Biochemist: The target is a BlaI/MecI/CopY family transcriptional regulator from Holdemanella.

Target sequence: MKYIQFTKKENEIMDILWKHDVAMSANDIKLASKDLSINTIQQTLQKLLEIKYINVAGIGQNKKAITRLYRPVISEAEYVNSFIGEDTRAKISAYFVEHTDD

Starting minibinder: SVRERIRRAARELYRLAAGPDAEEDEEAANQLFEILLSLRRQNPRLANLFERLFRELARSPEWRSKRRSSSSGLSKSFAKAFGRKFKERLSQ

Predicted structure:
């Protein structure tokens, strides 16, 4: 199975979600981000939700309203593993796993 | 350039694992370069993960102690340990 390559914004949000092993609201993500606006975060979360890379894992509360809490559907390991080509896997195995002498 | 940065990173990884007294091994460094280049071309996150795990092992107190004692540094033991570490990380 092959996953899409993330845009810069998608990468930043997925990095935050994968690092903080907890379900996070858009505001939680905003606080962890240096340069993304809440509007951009909401938009990007909507896209990631639609393609099923994240899901709504719970309900939380901010100051005024109930909010969605998001978690990744795919692990970072699963995501990166999908991009490794067969030739690259063979090189890594030969050099690191089955290597005897140079 | 990107290619030059990757080649420099590969040499640094080799030296880190092999230690300051180890002989230069151009072939080993070139093999690391080819692997890093392939990973980066497939997804930069792969290359970053590879480098991070490699440095983590090479800098570990356990490996540094072995390397300083009598080990060649980029020995079969290091390669096997890193291969397991990388494989395990990708299996999570």
């Amino acid at each position: 199975m092959k996953y899409i390559q993330f845009t810069k914004k998608e990468n930043e949000i997925m990095d935050i979600l994968w690092k903080h092993d907890v379900a996070m609201s858009a505001n939680d993500i905003k606080l962890a981000s240096k340069d993304l606006s809440i509007n951009t975060i909401q938009q990007t979360l909507q896209k990631l939700l639609e393609i099923k890379y994240i899901n709504v894992a719970g309900i939380g509360q901010n100051k005024k309203a109930i909010t969605r809490l998001y978690r990744p559907v795919i692990s970072e390991a699963e995501y990166v593993n999908s991009f490794i080509g067969e030739d690259t896997r063979a090189k890594i195995s030969a050099y690191f796993v089955e290597h005897t002498d140079d | 350039s990107v290619r030059e940065r990757i080649r420099r990173a590969a040499r640094e990884l080799y030296r880190l694992a092999a230690g300051p007294d180890a002989e230069e091994d151009e072939e080993a460094a070139n093999q690391l370069f080819e692997i890093l280049l392939s990973l980066r071309r497939q997804n930069p996150r792969l290359a970053n993960l590879f480098e991070r795990l490699f440095r983590e092992l090479a800098r570990s107190p356990e490996w540094r102690s072995k390397r300083r004692s009598s080990s060649s540094g980029l020995s079969k033991s290091f390669a096997k340990a890193f291969g397991r570490k990388f494989k395990e990380r990708l299996s999570q």

Structural biologist: All the structures and effects here come from computation, not experiment.

Biochemist: Taking the starting binder as the template, what do Leu46Asp and Leu90Ile do?

Structural biologist: Predicted affinity falls sharply, and no reliable pose emerges. Leu46 lies against target Val80, Phe83 and Ile84, and Leu90 against target Asn81 and Ile84. Burying aspartate in that oily patch is probably costly, though the isoleucine may contribute.

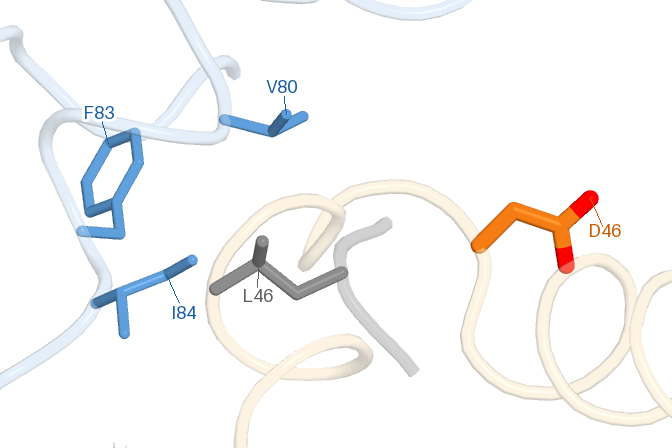
Leu46Asp overlaid on the template's pose near target Val80, Phe83 and Ile84, with the old side chain gray, the new one orange and target residues blue. In every panel, a dashed line is a polar contact in that particular model; the text follows the consensus of the predictions, so the two can differ.

Biochemist: What about Leu39Tyr with Phe82Tyr?

Structural biologist: This mutant is a much poorer predicted binder, with no dependable placement. Leu39 touches target Thr88, and Phe82 meets target Phe96. Both mutations add bulk and a hydroxyl, which may lack room or a hydrogen-bond partner.

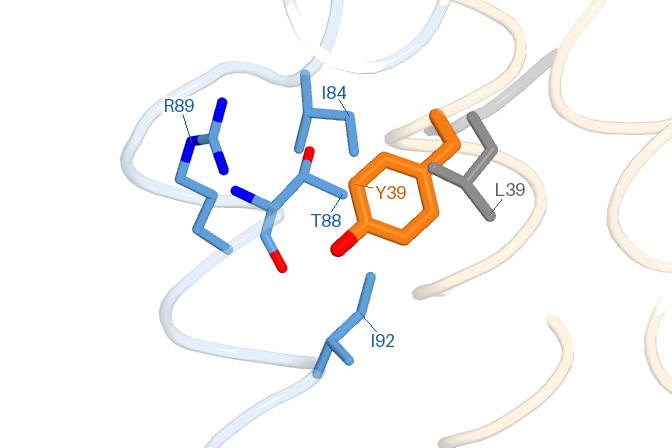
Leu39Tyr on the template's pose, near target Ile84, Thr88 and Ile92.

Biochemist: And Leu90Met with Gln92Ile?

Structural biologist: They score below the template, and the pose is uncertain. Methionine is more flexible than the leucine beside target Asn81 and Ile84. Gln92 bonds to target Ser75 through its own backbone, so its replacement has no obvious chemical cost.

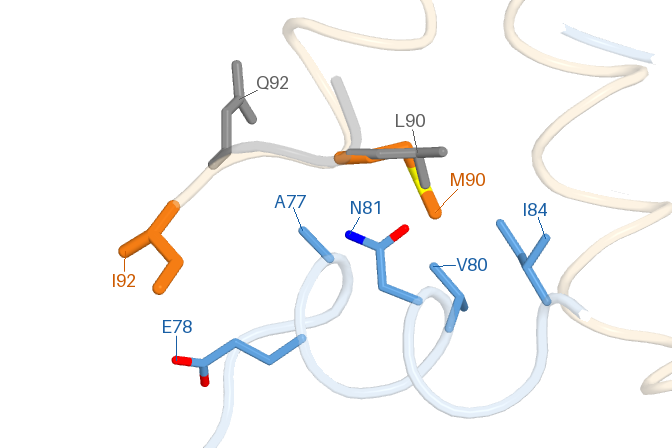
Leu90Met and Gln92Ile, with target Val80, Asn81 and Ile84.

Biochemist: How do Gln42Arg and Asn43Tyr fare?

Structural biologist: They are predicted to be very damaging, leaving no convincing pose. Gln42 hydrogen-bonds to target Gln5, Thr88 and the Gly85 backbone, and both residues touch target Phe83. Larger side chains probably cannot reproduce that close polar fit.

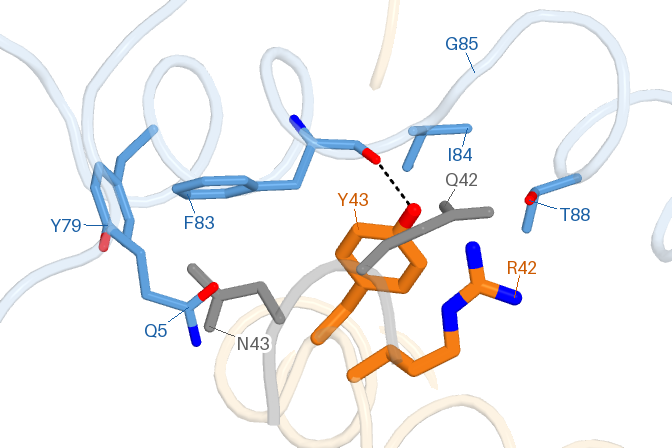
Gln42Arg and Asn43Tyr, with target Gln5, Phe83, Gly85 and Thr88.

Biochemist: Suppose the binder carries Phe50Tyr and Phe82Trp.

Structural biologist: That is predicted to destabilize the complex greatly, with no trustworthy arrangement. Both phenylalanines contact target Phe96. The replacements remain aromatic, but their added size and polar groups may disrupt the cluster.

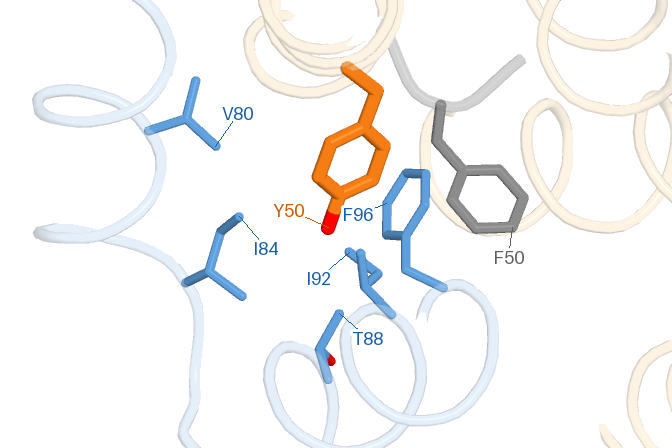
Phe50Tyr, with target Ile84, Ile92 and Phe96.

Biochemist: What happens with Leu49Phe and Phe54Met?

Structural biologist: Predicted affinity rises, and this becomes the template. Leu49 only grazes target Val80, whereas phenylalanine covers target Glu76, Ala77 and Val80, plausibly filling spare space. Met54 keeps the contact with target Phe96. Binder Phe50 also gains target Ile92, and binder Phe86 gains target Ile84.

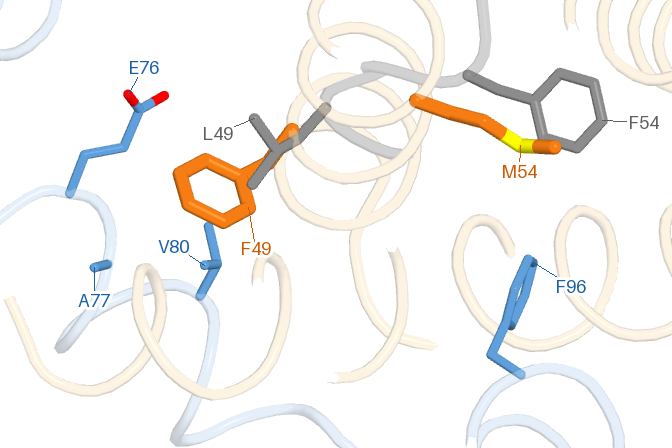
Leu49Phe and Phe54Met, with target Glu76, Ala77, Val80 and Phe96.

Biochemist: How about Leu46Phe with Lys87Pro?

Structural biologist: The mutant scores far below the new template and has no settled pose. A ring may crowd the site Leu46 fills against target Val80, Phe83 and Ile84. Lys87 has no steady target contact, but proline could break its helix.

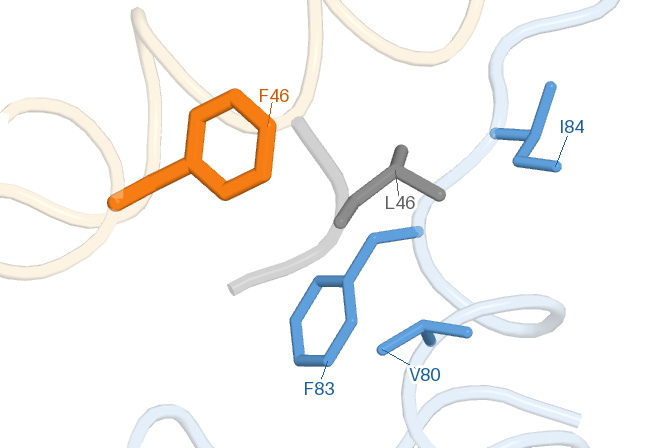
Leu46Phe on the template's pose, beside target Val80, Phe83 and Ile84.

Biochemist: And Arg52Ser with Phe82Lys?

Structural biologist: Predicted binding is much weaker, and the placement is unreliable. Serine cannot make Arg52's salt bridge to target Glu76, while lysine replaces the ring beside target Phe96 with a charged chain. Either could be responsible.

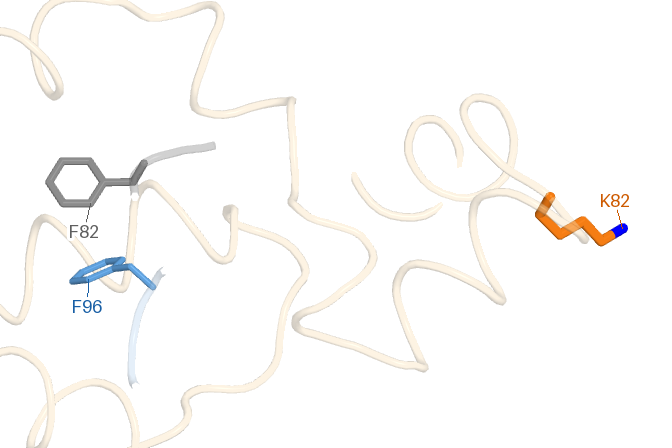
Phe82Lys on the template's pose, beside target Phe96.

Biochemist: What does Ser71Gly do alone?

Structural biologist: It is predicted to be highly damaging, with no clear pose. Ser71 sits in a binder loop without steady target contact, so contacts do not explain this. Glycine might loosen the loop.

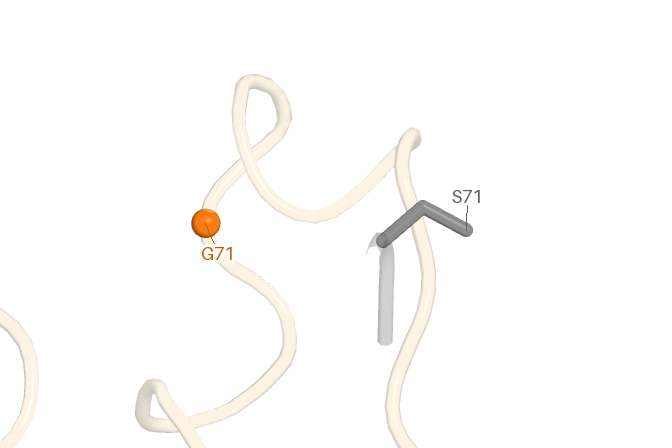
Ser71Gly on the template's pose, with no target residue close enough to draw.

Biochemist: And Ala79Gly?

Structural biologist: Predicted affinity drops steeply, and the binder is not placed with confidence. Ala79 rests against target Phe96. Glycine removes the methyl group and favors helices less, so both packing and local structure may suffer.

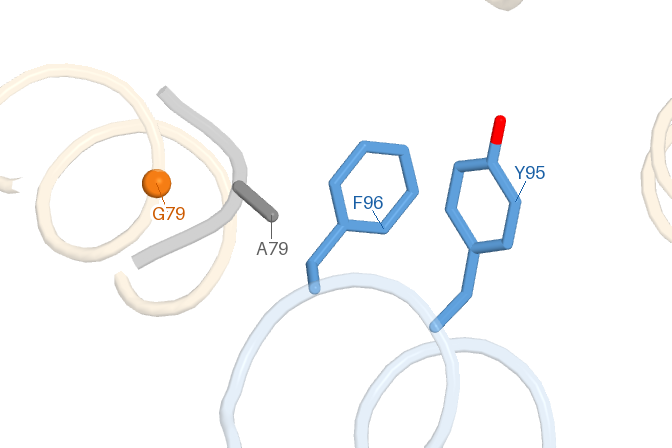
Ala79Gly on the template's pose, near target Tyr95 and Phe96.

Biochemist: What about reverting with Met54Phe?

Structural biologist: That is predicted to be advantageous, and it becomes the template. Both side chains touch target Phe96, but a rigid ring may fit it better, even though binder Phe50 loses target Ile92. Only Leu49Phe now differs from the start, so that mutation is beneficial by itself in the predictions.

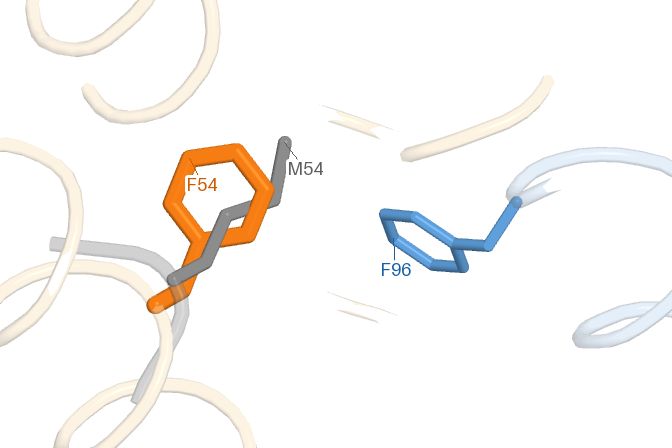
Met54Phe, beside target Phe96.

Biochemist: How do Leu32Ala and Phe82Leu compare?

Structural biologist: They give a far poorer predicted binder, without a reliable pose. Leu32 brushes target Tyr95 and Phe96, and Phe82 contacts that same Phe96. Shrinking both may leave gaps around the target's rings.

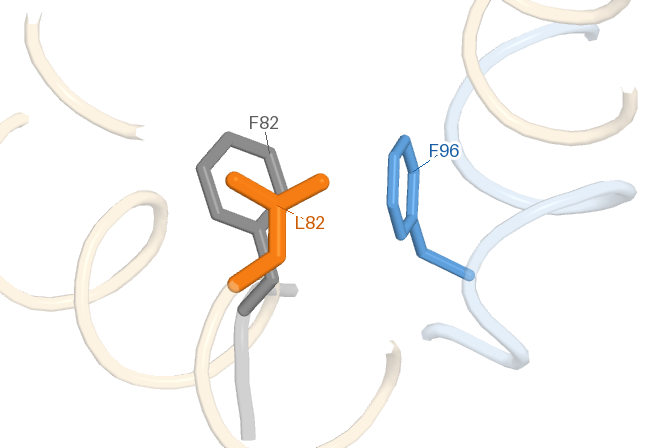
Phe82Leu on the template's pose, beside target Phe96.

Biochemist: What of Ile35Leu with Arg52Glu?

Structural biologist: They are predicted to destabilize the complex severely. Ile35 touches target Lys91, Ile92, Tyr95 and Phe96, while leucine keeps only Phe96. Glu52 trades a salt bridge for likely repulsion from target Asp15 and Glu76. Binder Leu39, Gln42 and Leu46 also lose contacts, suggesting a wider disturbance.

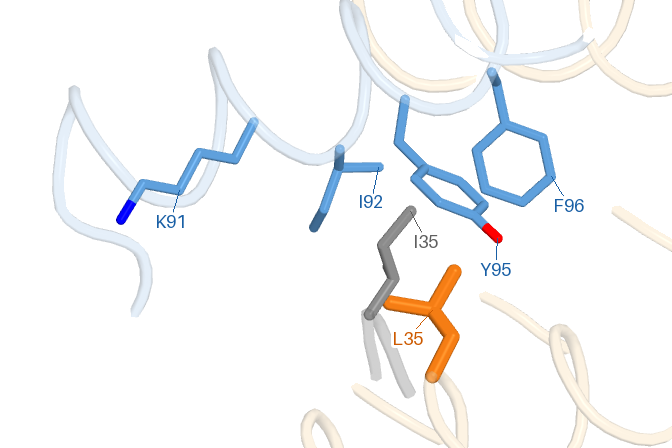
Ile35Leu, with target Lys91, Ile92, Tyr95 and Phe96.

Biochemist: And Ala79Ser?

Structural biologist: It scores well below the template, with the pose in doubt. Serine brings a hydroxyl to the contact with target Phe96. Like glycine, it is less hydrophobic and less helix-favoring than alanine, which could explain both results.

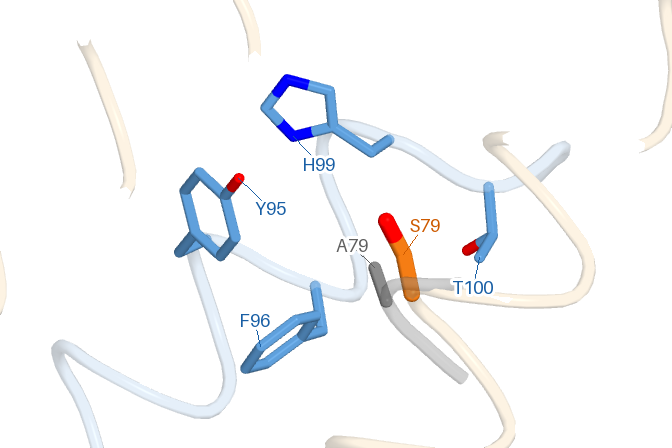
Ala79Ser, with target Tyr95, Phe96 and His99.

Biochemist: What do Leu32Met and Arg89Met give?

Structural biologist: Predicted affinity falls a long way, and no firm pose remains. Leu32 only skims target Tyr95 and Phe96, and Arg89 only skims target Ala77. Such light contacts hardly explain the loss.

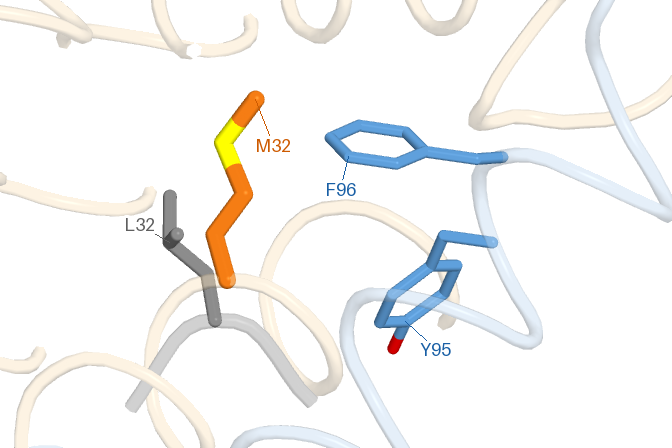
Leu32Met, near target Tyr95 and Phe96.

Biochemist: And Leu32Pro by itself?

Structural biologist: It is predicted to be severely damaging, again without a dependable pose. Proline probably distorts the binder helix facing target Tyr95 and Phe96. Alanine and methionine also fared badly here, though in pairs, so leucine's shape may matter too.

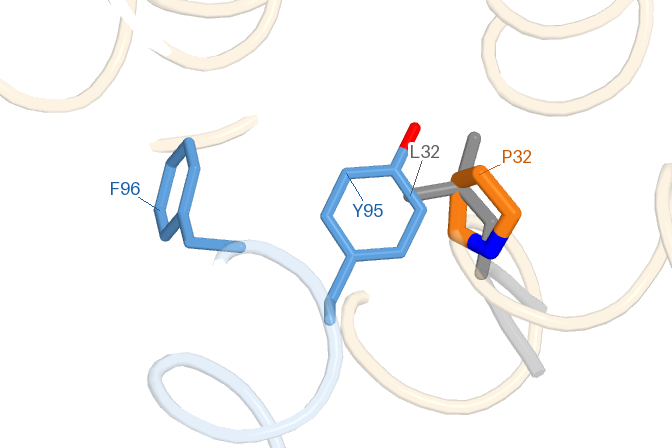
Leu32Pro, near target Tyr95 and Phe96.

Biochemist: What about Ala9Arg with Pro44Glu?

Structural biologist: This is a better predicted binder and becomes the template. Neither position steadily contacts the target, before or after. Elsewhere, binder Asn43 gains a hydrogen bond to target Gln5, and binder Leu74 reaches target Tyr95. The effect looks indirect, perhaps a repositioning of the backbone, and neither mutation can be credited alone.

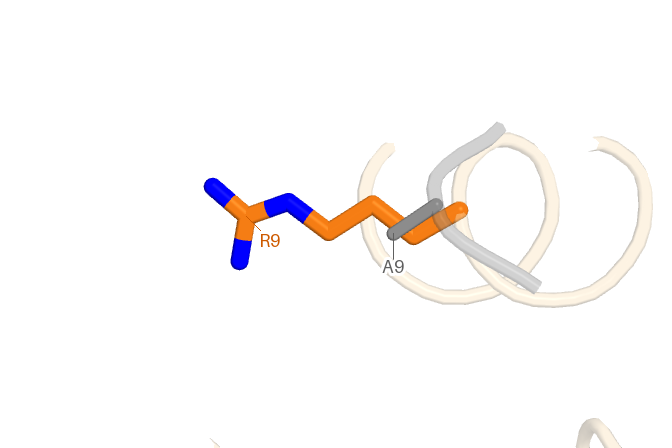
Ala9Arg, with no target residue close enough to draw.

Biochemist: How do Ser38Tyr and Arg52Met do?

Structural biologist: They score far below the template. Tyrosine exchanges serine's hydrogen bond to target Thr88 for packing against Thr88 and Lys91, and methionine loses the salt bridge to target Glu76. Binder Asn43 gains a hydrogen bond to target Tyr79, but binder Ile35 loses target Lys91 and Ile92, and binder Leu39 loses target Thr88. The bulky ring may push their helix away.

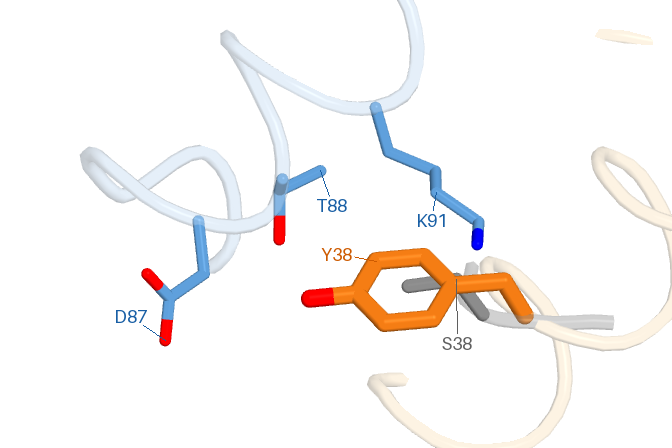
Ser38Tyr, with target Asp87, Thr88 and Lys91.

Biochemist: And Arg45Lys with Phe49Ile?

Structural biologist: Predicted affinity falls substantially. Lysine keeps the salt bridges to target Asp15 and Glu76 and most other contacts, but loses the hydrogen bond to the target Asn11 backbone and the packing against Asp15. Isoleucine reaches only target Val80. Binder Arg89 takes over from Arg52 in pairing with target Glu76, and binder Gln42 gains target Phe83, while binder Leu46 and Phe86 lose contacts. Arginine's broad head and phenylalanine's ring may both be missed.

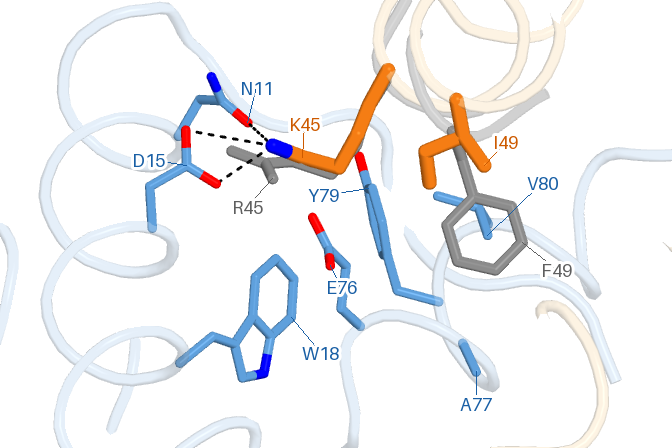
Arg45Lys and Phe49Ile, with target Asn11, Asp15, Trp18, Glu76 and Val80.

Biochemist: Which design comes out best overall?

Structural biologist: The template carrying Ala9Arg, Pro44Glu and Leu49Phe. It scores far above the start, and its interface is predicted with confidence.

Final sequence: SVRERIRRRARELYRLAAGPDAEEDEEAANQLFEILLSLRRQNERLANFFERLFRELARSPEWRSKRRSSSSGLSKSFAKAFGRKFKERLSQ

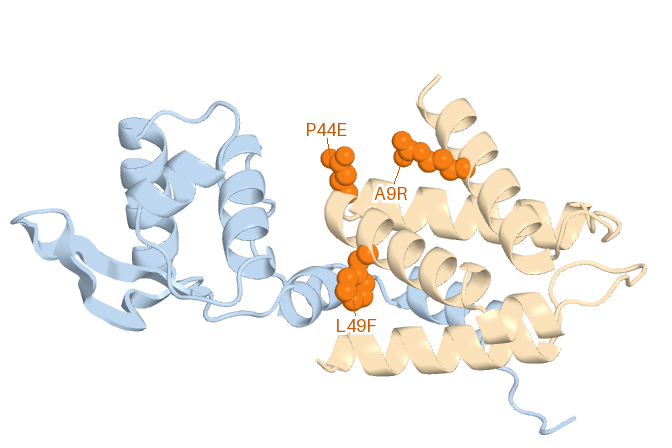
The final complex, with the target pale blue, the binder pale orange and side chains that differ from the start as orange spheres.

Biochemist: So what does this target want from a binder?

Structural biologist: The predictions favor closely fitted hydrophobic side chains with polar anchors beside them. Target Phe96 is surrounded by binder Phe50, Phe54, Ala79 and Phe82, while binder Leu32 and Ile35 cover target Tyr95. The target stretch from Glu76 to Ile84 takes binder Leu46, Phe49, Phe86 and Leu90. The clearest individual preferences are phenylalanine at binder positions 49 and 54, and alanine at 79.

Target Asp15 and Glu76 suit positive charge, supplied by binder Arg45 at both and Arg52 at Glu76. Near target Gln5, Gly85 and Thr88, the predictions favor the modest hydrogen-bonding side chains of binder Ser38, Gln42 and Asn43.

They disfavor charge in the hydrophobic patches, acid facing target Glu76, extra bulk at fitted sites and proline within the contact helices, though much of that evidence comes from paired mutations. Even binder positions without target contacts need care: Ser71 is best kept, and Arg9 with Glu44 is favored as a pair.